Side-chain swaps in a nanobody against a bacterial GIY-YIG domain protein

A phenylalanine sat just past the last helix of the target, a bacterial GIY-YIG domain-containing protein, where the chain ran out into a short tail. That tail, a nearby strand, and parts of the surrounding helices and loops formed the site for a series of nanobody (VHH) variants. All structures and outcomes here were computed predictions, untested by experiment.

Target sequence: MFYTYVLRSRKNQKLYYGYTNNLEKRIVEHNSGKDDFTRHNGPWDLVYFEEFTLKTEALKQERFFKSGKGREYVRGKLNNFQIGE

Starting nanobody: EVKLVESGGGLVQPGGSLRLSCAASGFTSGIYTTGWYRQTPGKQRDLVADIFSFGIIHYGDSVKGRFTISRDNTKNTVYLQMNSLKPEDTAVYYCARFYLKPGRNFVYWGQGTQVTVSS

Backbone model:
């Protein structure tokens, strides 16, 4: 499985968009301080993700999330938090 | 359906300690964050601490070094150890669990437990 994900910085509320084949490992890496950008703006919450069977689909979705329309799409998903299912 | 029940609140003197518990039932599997939020009248709920299902922990700046979040997965319970309590820690403390599923998110809130720090 391949994942396209969104992190939110607790420091400044900035969003980070990424792609991975291992969500747990990637989120831990972002919060461990190994990357200068994610270290400077950490800590990070995983706030949204989508899942794909093909790598090319996840990469396409990552490019979409980084576009203007994609940012609005993500903001809509984050604002549509459901209370309990 | 997740159901969250907080306990352990009460009245305590400044400098004192309390331990809050958040027991979950009706649990579904997935990626989630469980944490504690607090609210004073007329204010938004502020993060106190949370723990991600992968073990990542975050603290609010005002409680870092004084509060400790932990969990016991065998009891499906998350704890908040509150030390060196101050009057400004007085609030209703809520447990919350934020589930992430592919393409959608859910939040469950507990009913809250009152913590009062006063001489």
């Amino acid at each position: 499985m391949f994942y396209t994900y969104v992190l939110r910085s607790r420091k400044n509320q900035k969003l980070y968009y990424g792609y991975t084949n291992n969500l747990e490992k990637r989120i831990v890496e972002h919060n461990s301080g190994k990357d200068d950008f994610t270290r400077h703006n950490g800590p990070w919450d995983l706030v949204y993700f989508e899942e794909f069977t093909l790598k090319t689909e996840a990469l396409k979705q990552e490019r979409f999330f980084k576009s203007g329309k994609g940012r609005e799409y993500v903001r809509g998903k984050l604002n549509n938090f459901q209370i309990g299912e | 359906e997740v159901k969250l029940v907080e306990s352990g609140g009460g009245l305590v003197q400044p400098g004192g300690s309390l331990r809050l518990s958040c027991a979950a039932s009706g649990f579904t599997s997935g990626i989630y964050t469980t944490g504690w939020y607090r609210q004073t009248p007329g204010k938004q709920r502020d993060l106190v601490a949370d723990i991600f299902s992968f073990g990542i922990i975050h603290y609010g700046d005002s409680v870092k070094g004084r509060f400790t979040i932990s969990r016991d997965n065998t009891k499906n319970t998350v704890y908040l150890q509150m030390n060196s309590l101050k009057p400004e820690d007085t609030a209703v403390y809520y447990c919350a669990r934020f589930y992430l599923k592919p393409g959608r998110n859910f939040v469950y809130w507990g009913q809250g437990t009152q913590v009062t720090v006063s001489s």

Residues were numbered sequentially along each chain, not by an antibody scheme. The binder's CDR3 loop lay against target strand residues L46 to E51 and the tail from F81 to E85. CDR2 met target R10, P43 and the helix bearing E24 and N31, while CDR1 touched target F49. Each candidate was made from the current lead, the best design up to that point, and compared with it.

The first candidate carried H58V in CDR2, where histidine had hydrogen-bonded to target R10 and D45 and rested against R10 and P43. Under this swap, predicted affinity moved downward, and the starting design remained the current lead. The variant could not be placed reliably on the target, so its contacts were unknown. A short, nonpolar valine presumably could not replace the histidine's hydrogen bonds.

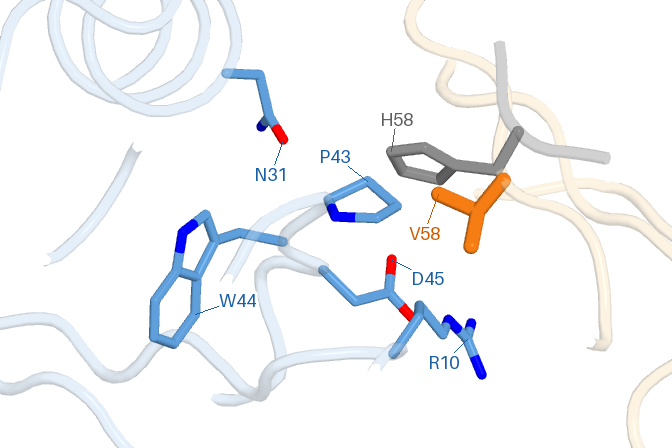
H58V is shown with the old side chain in gray, the new one in orange, and target R10, N31, P43, W44 and D45 in blue. These views use one predicted model apiece and draw its polar contacts as dashes; the description keeps to bonds found in a majority of the models.

L100F enlarged a CDR3 leucine that lay against target L46, V47 and F49. This candidate was predicted to bind about as strongly as the current lead and was set aside. Phenylalanine touched the same residues, suggesting that this hydrophobic patch accepted a ring but offered it nothing extra.

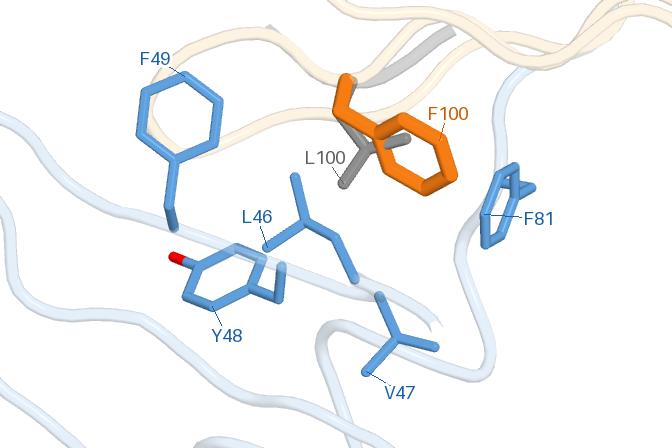
L100F is shown beside target L46 to F49 and F81.

N105R replaced a CDR3 asparagine that hydrogen-bonded to the backbone of target V47, touched F81 and paired its main chain with that of Q82. As a result, predicted affinity increased greatly, and this candidate became the current lead. Arginine kept those interactions, lay against target Y48 and L78, and added a hydrogen bond to the L78 backbone. Its longer reach probably let it bridge strand and helix, outweighing the nearby positive charge of target R8.

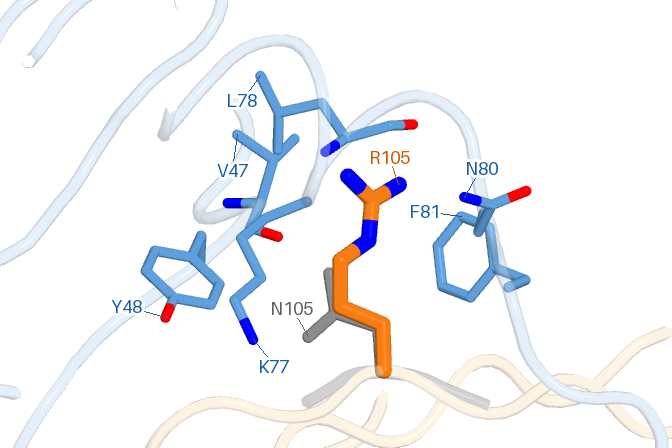
N105R is shown among target V47, Y48, K77, L78, N80 and F81.

V107L lengthened a CDR3 valine that touched target F81 and I83 and made main-chain hydrogen bonds with Q82 and G84. The net result was improved binding in the prediction, and the swap was carried forward. Leucine retained only the F81 contact, while binder F52 shifted from target L46 to R10, W44 and D45. These contacts did not readily explain the gain.

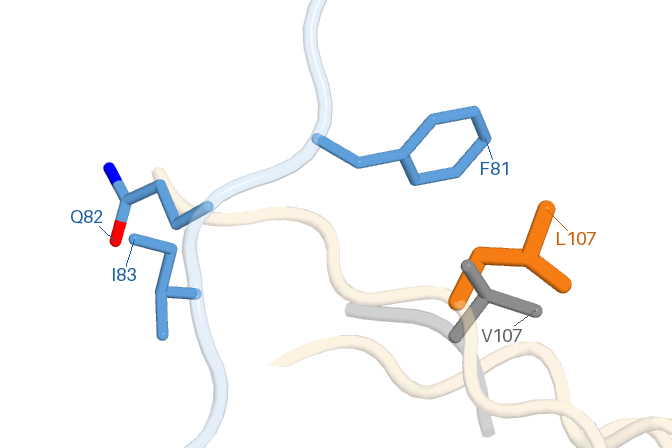
V107L is shown with target F81, Q82 and I83.

G103S added a small polar side chain to a CDR3 glycine whose backbone hydrogen-bonded to that of target F49. The computed verdict was an equivalent binder, so glycine stayed. Serine kept the bond, which needed no particular side chain, and added no contact. Binder F52 moved to target I27 and L46 without apparent consequence.

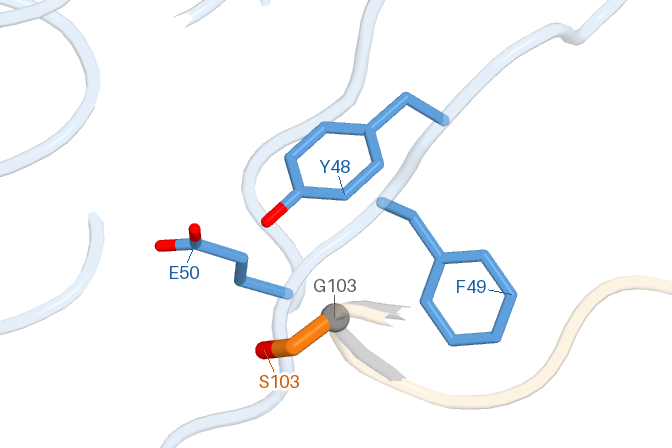
G103S is shown beside target Y48, F49 and E50.

G103R put a long, charged side chain on the same glycine opposite target F49. The predicted effect was that binding became neither stronger nor weaker, and the current lead stood. Arginine preserved the backbone bond and added a salt bridge to target E50 and a hydrogen bond to Y73. The cost of ordering a flexible side chain and stripping away its water may have cancelled those gains.

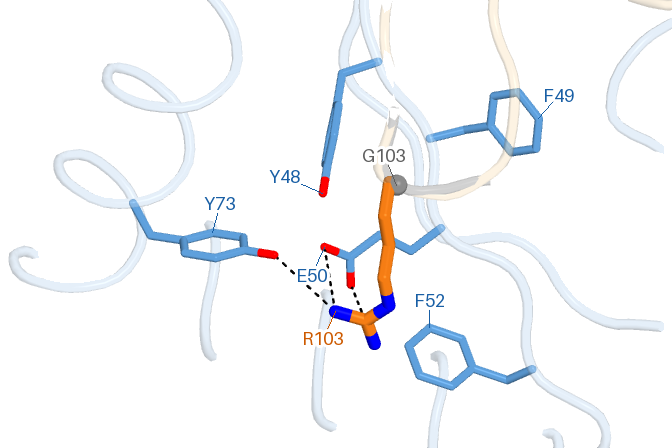
G103R is shown with target Y48, F49, E50, F52 and Y73.

G103M was combined with Y108T in CDR3, where the glycine paired with target F49 and the tyrosine touched G84. Under these swaps, modelled affinity moved downward, and neither was kept. Methionine held the backbone bond and reached target E50, but threonine made no lasting contact. Since position 103 had tolerated serine and arginine, the lost tyrosine was a plausible cause, though the pair left this unresolved.

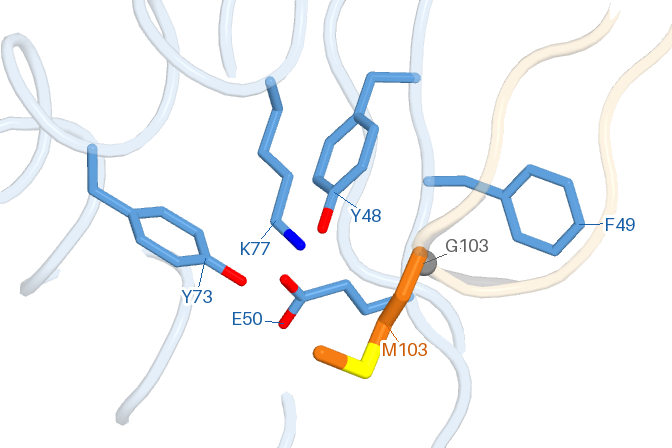
G103M is shown among target Y48, F49, E50, Y73 and K77.

The next candidate joined G30K in CDR1 with Y99A in CDR3. The glycine had no stable target contact, and the tyrosine leaned on the target's last residue, E85. This candidate was predicted to bind more strongly than the current lead and replaced it. Lysine did not engage the target and alanine only grazed E85, but binder F27 now touched E85, and the backbones of binder T28 and S29 hydrogen-bonded to it. The pair may have let the tail settle against CDR1, although neither swap was tried alone.

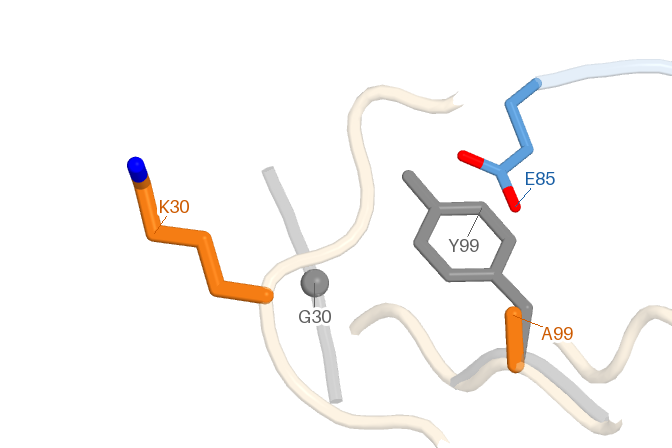
Y99A and G30K are shown with target E85.

F27L and K101Y altered a CDR1 ring resting on target E85 and a CDR3 lysine bonded to the E85 backbone. Together they gave poorer predicted binding and were dropped. Leucine lost touch with the target, tyrosine merely brushed target F49, and binder T28 and S29 lost their bonds to E85. A looser hold on the tail's end was the likely reason.

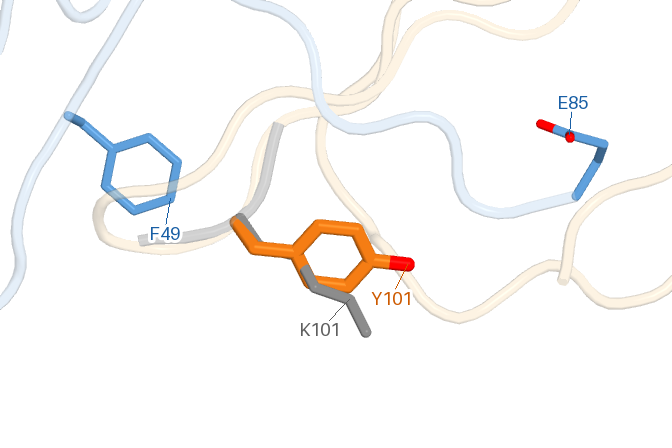
K101Y is shown with target F49 and E85.

F106Y added a hydroxyl to a CDR3 ring lying along target Q82, I83, G84 and E85. The prediction rated this an equivalent binder, and phenylalanine was retained. Tyrosine covered the same stretch, suggesting that the ring supplied the contact and the hydroxyl added little.

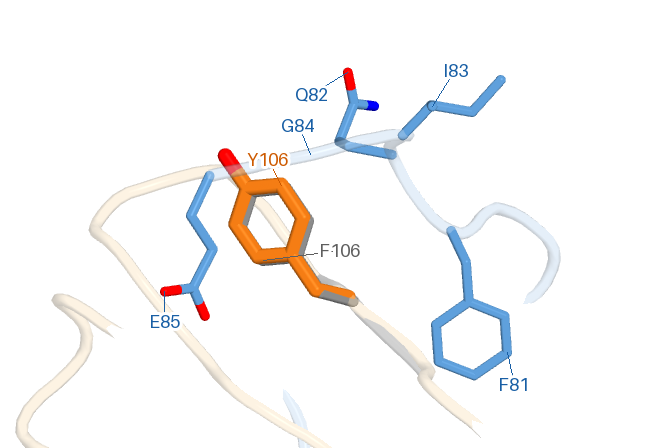
F106Y is shown alongside target F81 to E85.

R105L replaced the CDR3 arginine that bonded to the backbones of target V47 and L78 and lay against Y48, L78 and F81. The expected effect was much weaker binding, so arginine stayed. Leucine preserved the nonpolar contacts and the main-chain bond to target Q82 but lost the side-chain hydrogen bonds, and binder F27 and T28 let go of E85. Taken with the asparagine result, this suggested that the position needed both length and a hydrogen-bonding tip.

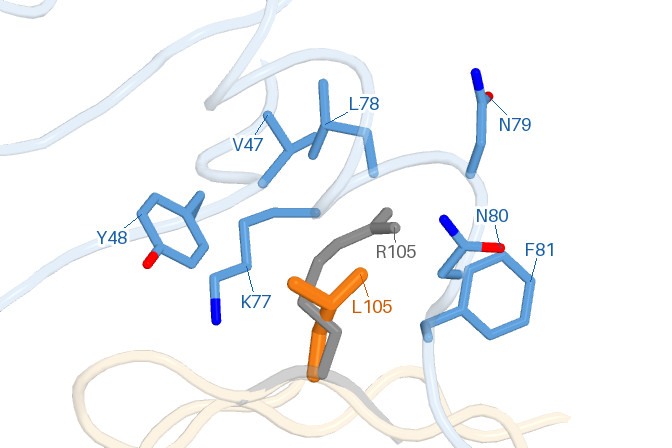
R105L is shown among target V47, Y48 and K77 to F81.

K101E and F106T changed the CDR3 lysine bonded to target E85 and the ring spanning Q82 to E85. Under these swaps, predicted affinity moved sharply downward, and both were discarded. Glutamate only skimmed target F49, threonine reached only Q82, and binder F27 and T28 lost E85. New main-chain bonds from binder L107 to the tail apparently did not compensate. The missing ring, repulsion between glutamate and the acidic tail end, or both could have been responsible.

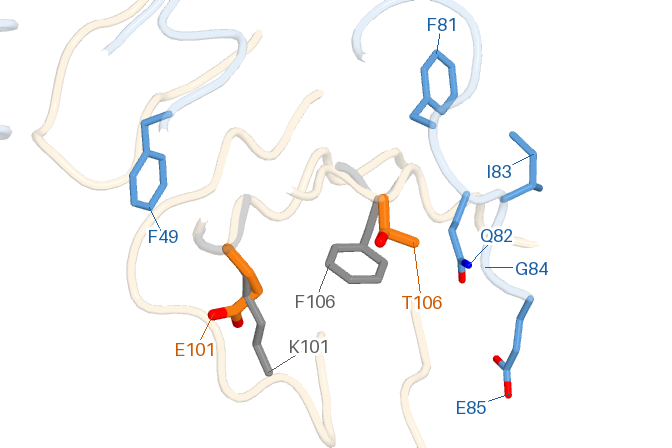
F106T and K101E are shown with target F49 and F81 to E85.

F27R placed a positive charge in CDR1 where phenylalanine had rested on target E85. This candidate was predicted to bind more weakly than the current lead and was not kept. Despite its complementary charge, arginine found no steady partner, and binder T28 and K101 lost their bonds to E85. As leucine had also failed to keep the contact, a flat ring may have helped position the tail.

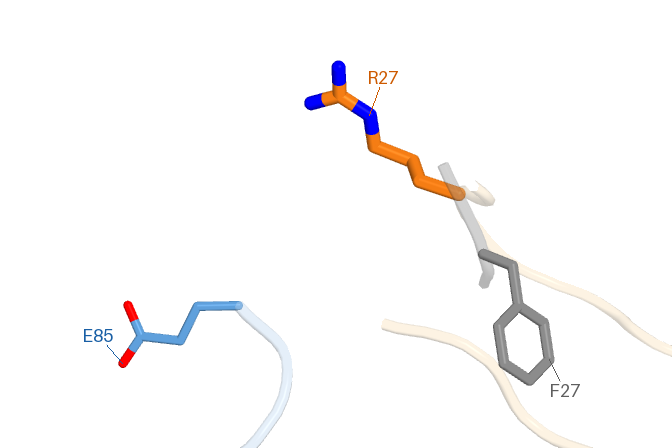
F27R is shown with target E85.

D50T and L107I altered a CDR2 aspartate that formed a salt bridge with target R10 and the CDR3 leucine touching F81. As a result, computed affinity decreased greatly, leaving the current lead in place. Isoleucine still met target F81. Threonine touched and hydrogen-bonded to R10, but the salt bridge was gone, as was the bond from binder H58 to R10. The lost charge pair seemed the likelier cause, though it was not isolated.

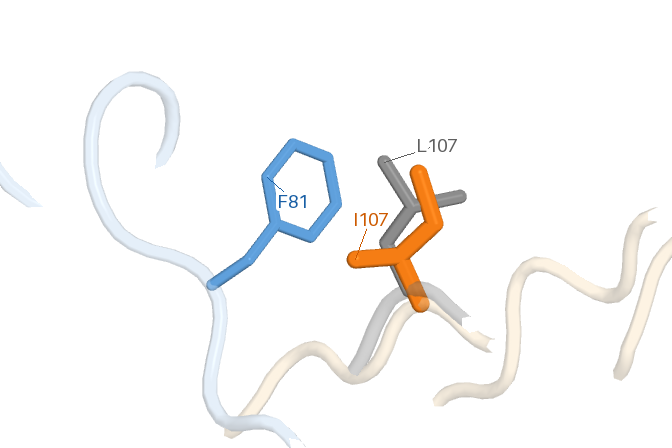
L107I is shown beside target F81.

D50Q was then paired with L107I, again changing the partners of target R10 and F81. The outcome was much poorer predicted binding, and the candidate was set aside. Glutamine made only glancing contact with target R10 and D45, while isoleucine kept F81 and gained a main-chain bond to Q82. CDR1 also lost contacts with target E85. A neutral amide was probably a poor substitute for aspartate, but the isoleucine shared with the previous candidate could also have contributed.

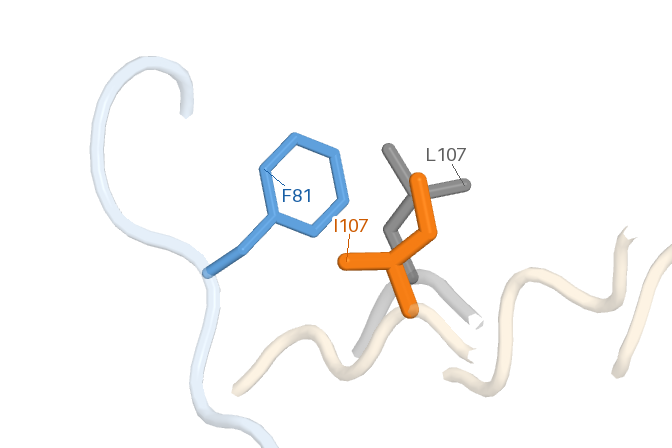
L107I in this candidate is shown with target F81.

F106S put a small polar residue in place of the CDR3 ring along target Q82 to E85. The computed verdict was a severely impaired binder, and the ring stayed. Serine hydrogen-bonded to the Q82 backbone but left the rest of the tail uncovered, and binder F27 and T28 parted from E85. Since tyrosine had been tolerated, a broad aromatic surface appeared to be what mattered.

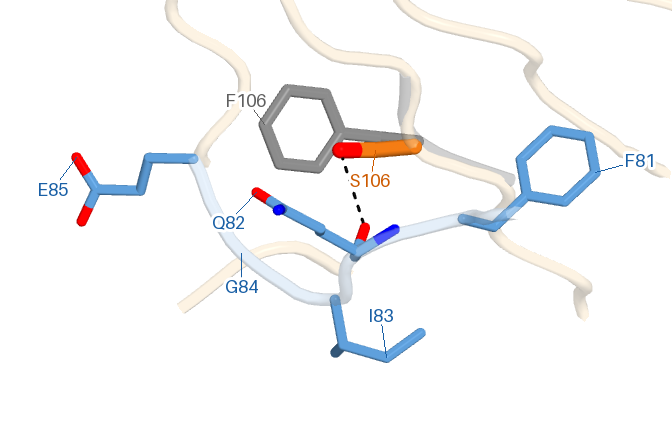
F106S is shown alongside target F81 to E85.

D50W and I56H changed the CDR2 aspartate paired with target R10 and an isoleucine touching N31. The predicted effect was that binding became much weaker, and neither swap was kept. Tryptophan lay against target D45 instead of R10, and histidine met V28 instead of N31. Loss of the salt bridge again fitted the result, though added bulk or the histidine might have shared the blame.

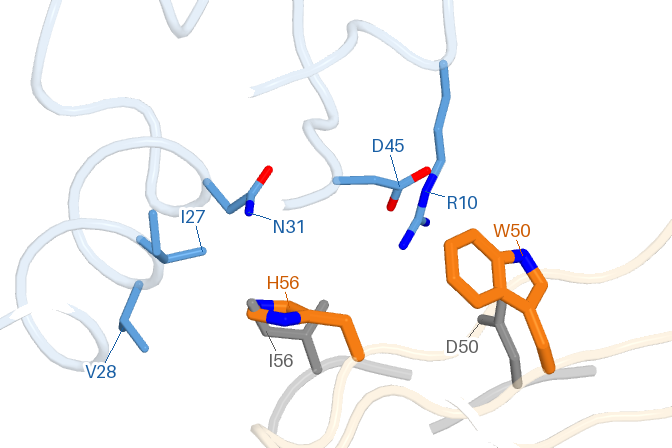
I56H and D50W are shown with target R10, I27, V28, N31 and D45.

D50L and F54T replaced the same partner of target R10 and a CDR2 ring resting on target helix residues E24 and I27. Under these swaps, predicted affinity moved steeply downward, and the current lead was unchanged. No dependable arrangement of the complex emerged, so contacts could not explain the drop. Removing both a charge and a large nonpolar surface was a plausible cause.

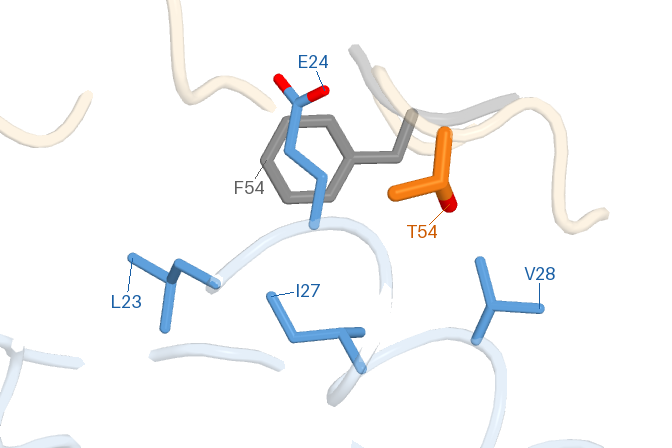
F54T is shown beside target L23, E24, I27 and V28.

The best design of the series carried G30K, Y99A, N105R and V107L. It was predicted to bind far better than the starting nanobody, and its interface was modelled with confidence.

Final nanobody: EVKLVESGGGLVQPGGSLRLSCAASGFTSKIYTTGWYRQTPGKQRDLVADIFSFGIIHYGDSVKGRFTISRDNTKNTVYLQMNSLKPEDTAVYYCARFALKPGRRFLYWGQGTQVTVSS

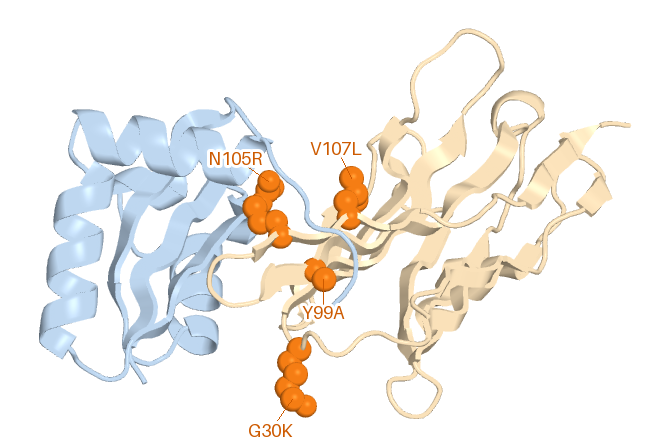
The whole final complex is shown with the target in pale blue, the binder in pale orange, and side chains that differ from the start as orange spheres.

Against this target, the predictions favored a CDR3 that engaged both strand and tail. The clearest preferences were arginine at binder position 105, long enough to bond to the backbones of target V47 and L78, and an aromatic ring at 106 to lie along the tail. Leucine was preferred to valine at 107, leucine or phenylalanine served at 100, and glycine sufficed for the backbone pairing at 103. Around target E85, the favored arrangement kept binder F27 and K101 together with the K30 and A99 pair. In CDR2, it kept D50 and H58 facing target R10. Every candidate lacking that aspartate fared far worse, although each also carried another swap.

The predictions argued against leucine or the shorter asparagine at binder position 105, small polar residues at 106, valine at 58 and arginine at 27. Paired swaps gave less certain grounds for leaving binder F54, I56 and Y108 alone. Simply placing a positive charge near a target glutamate brought no predicted gain at 27 or 103, so the favored side chains were those whose shape and hydrogen bonds also fitted the site.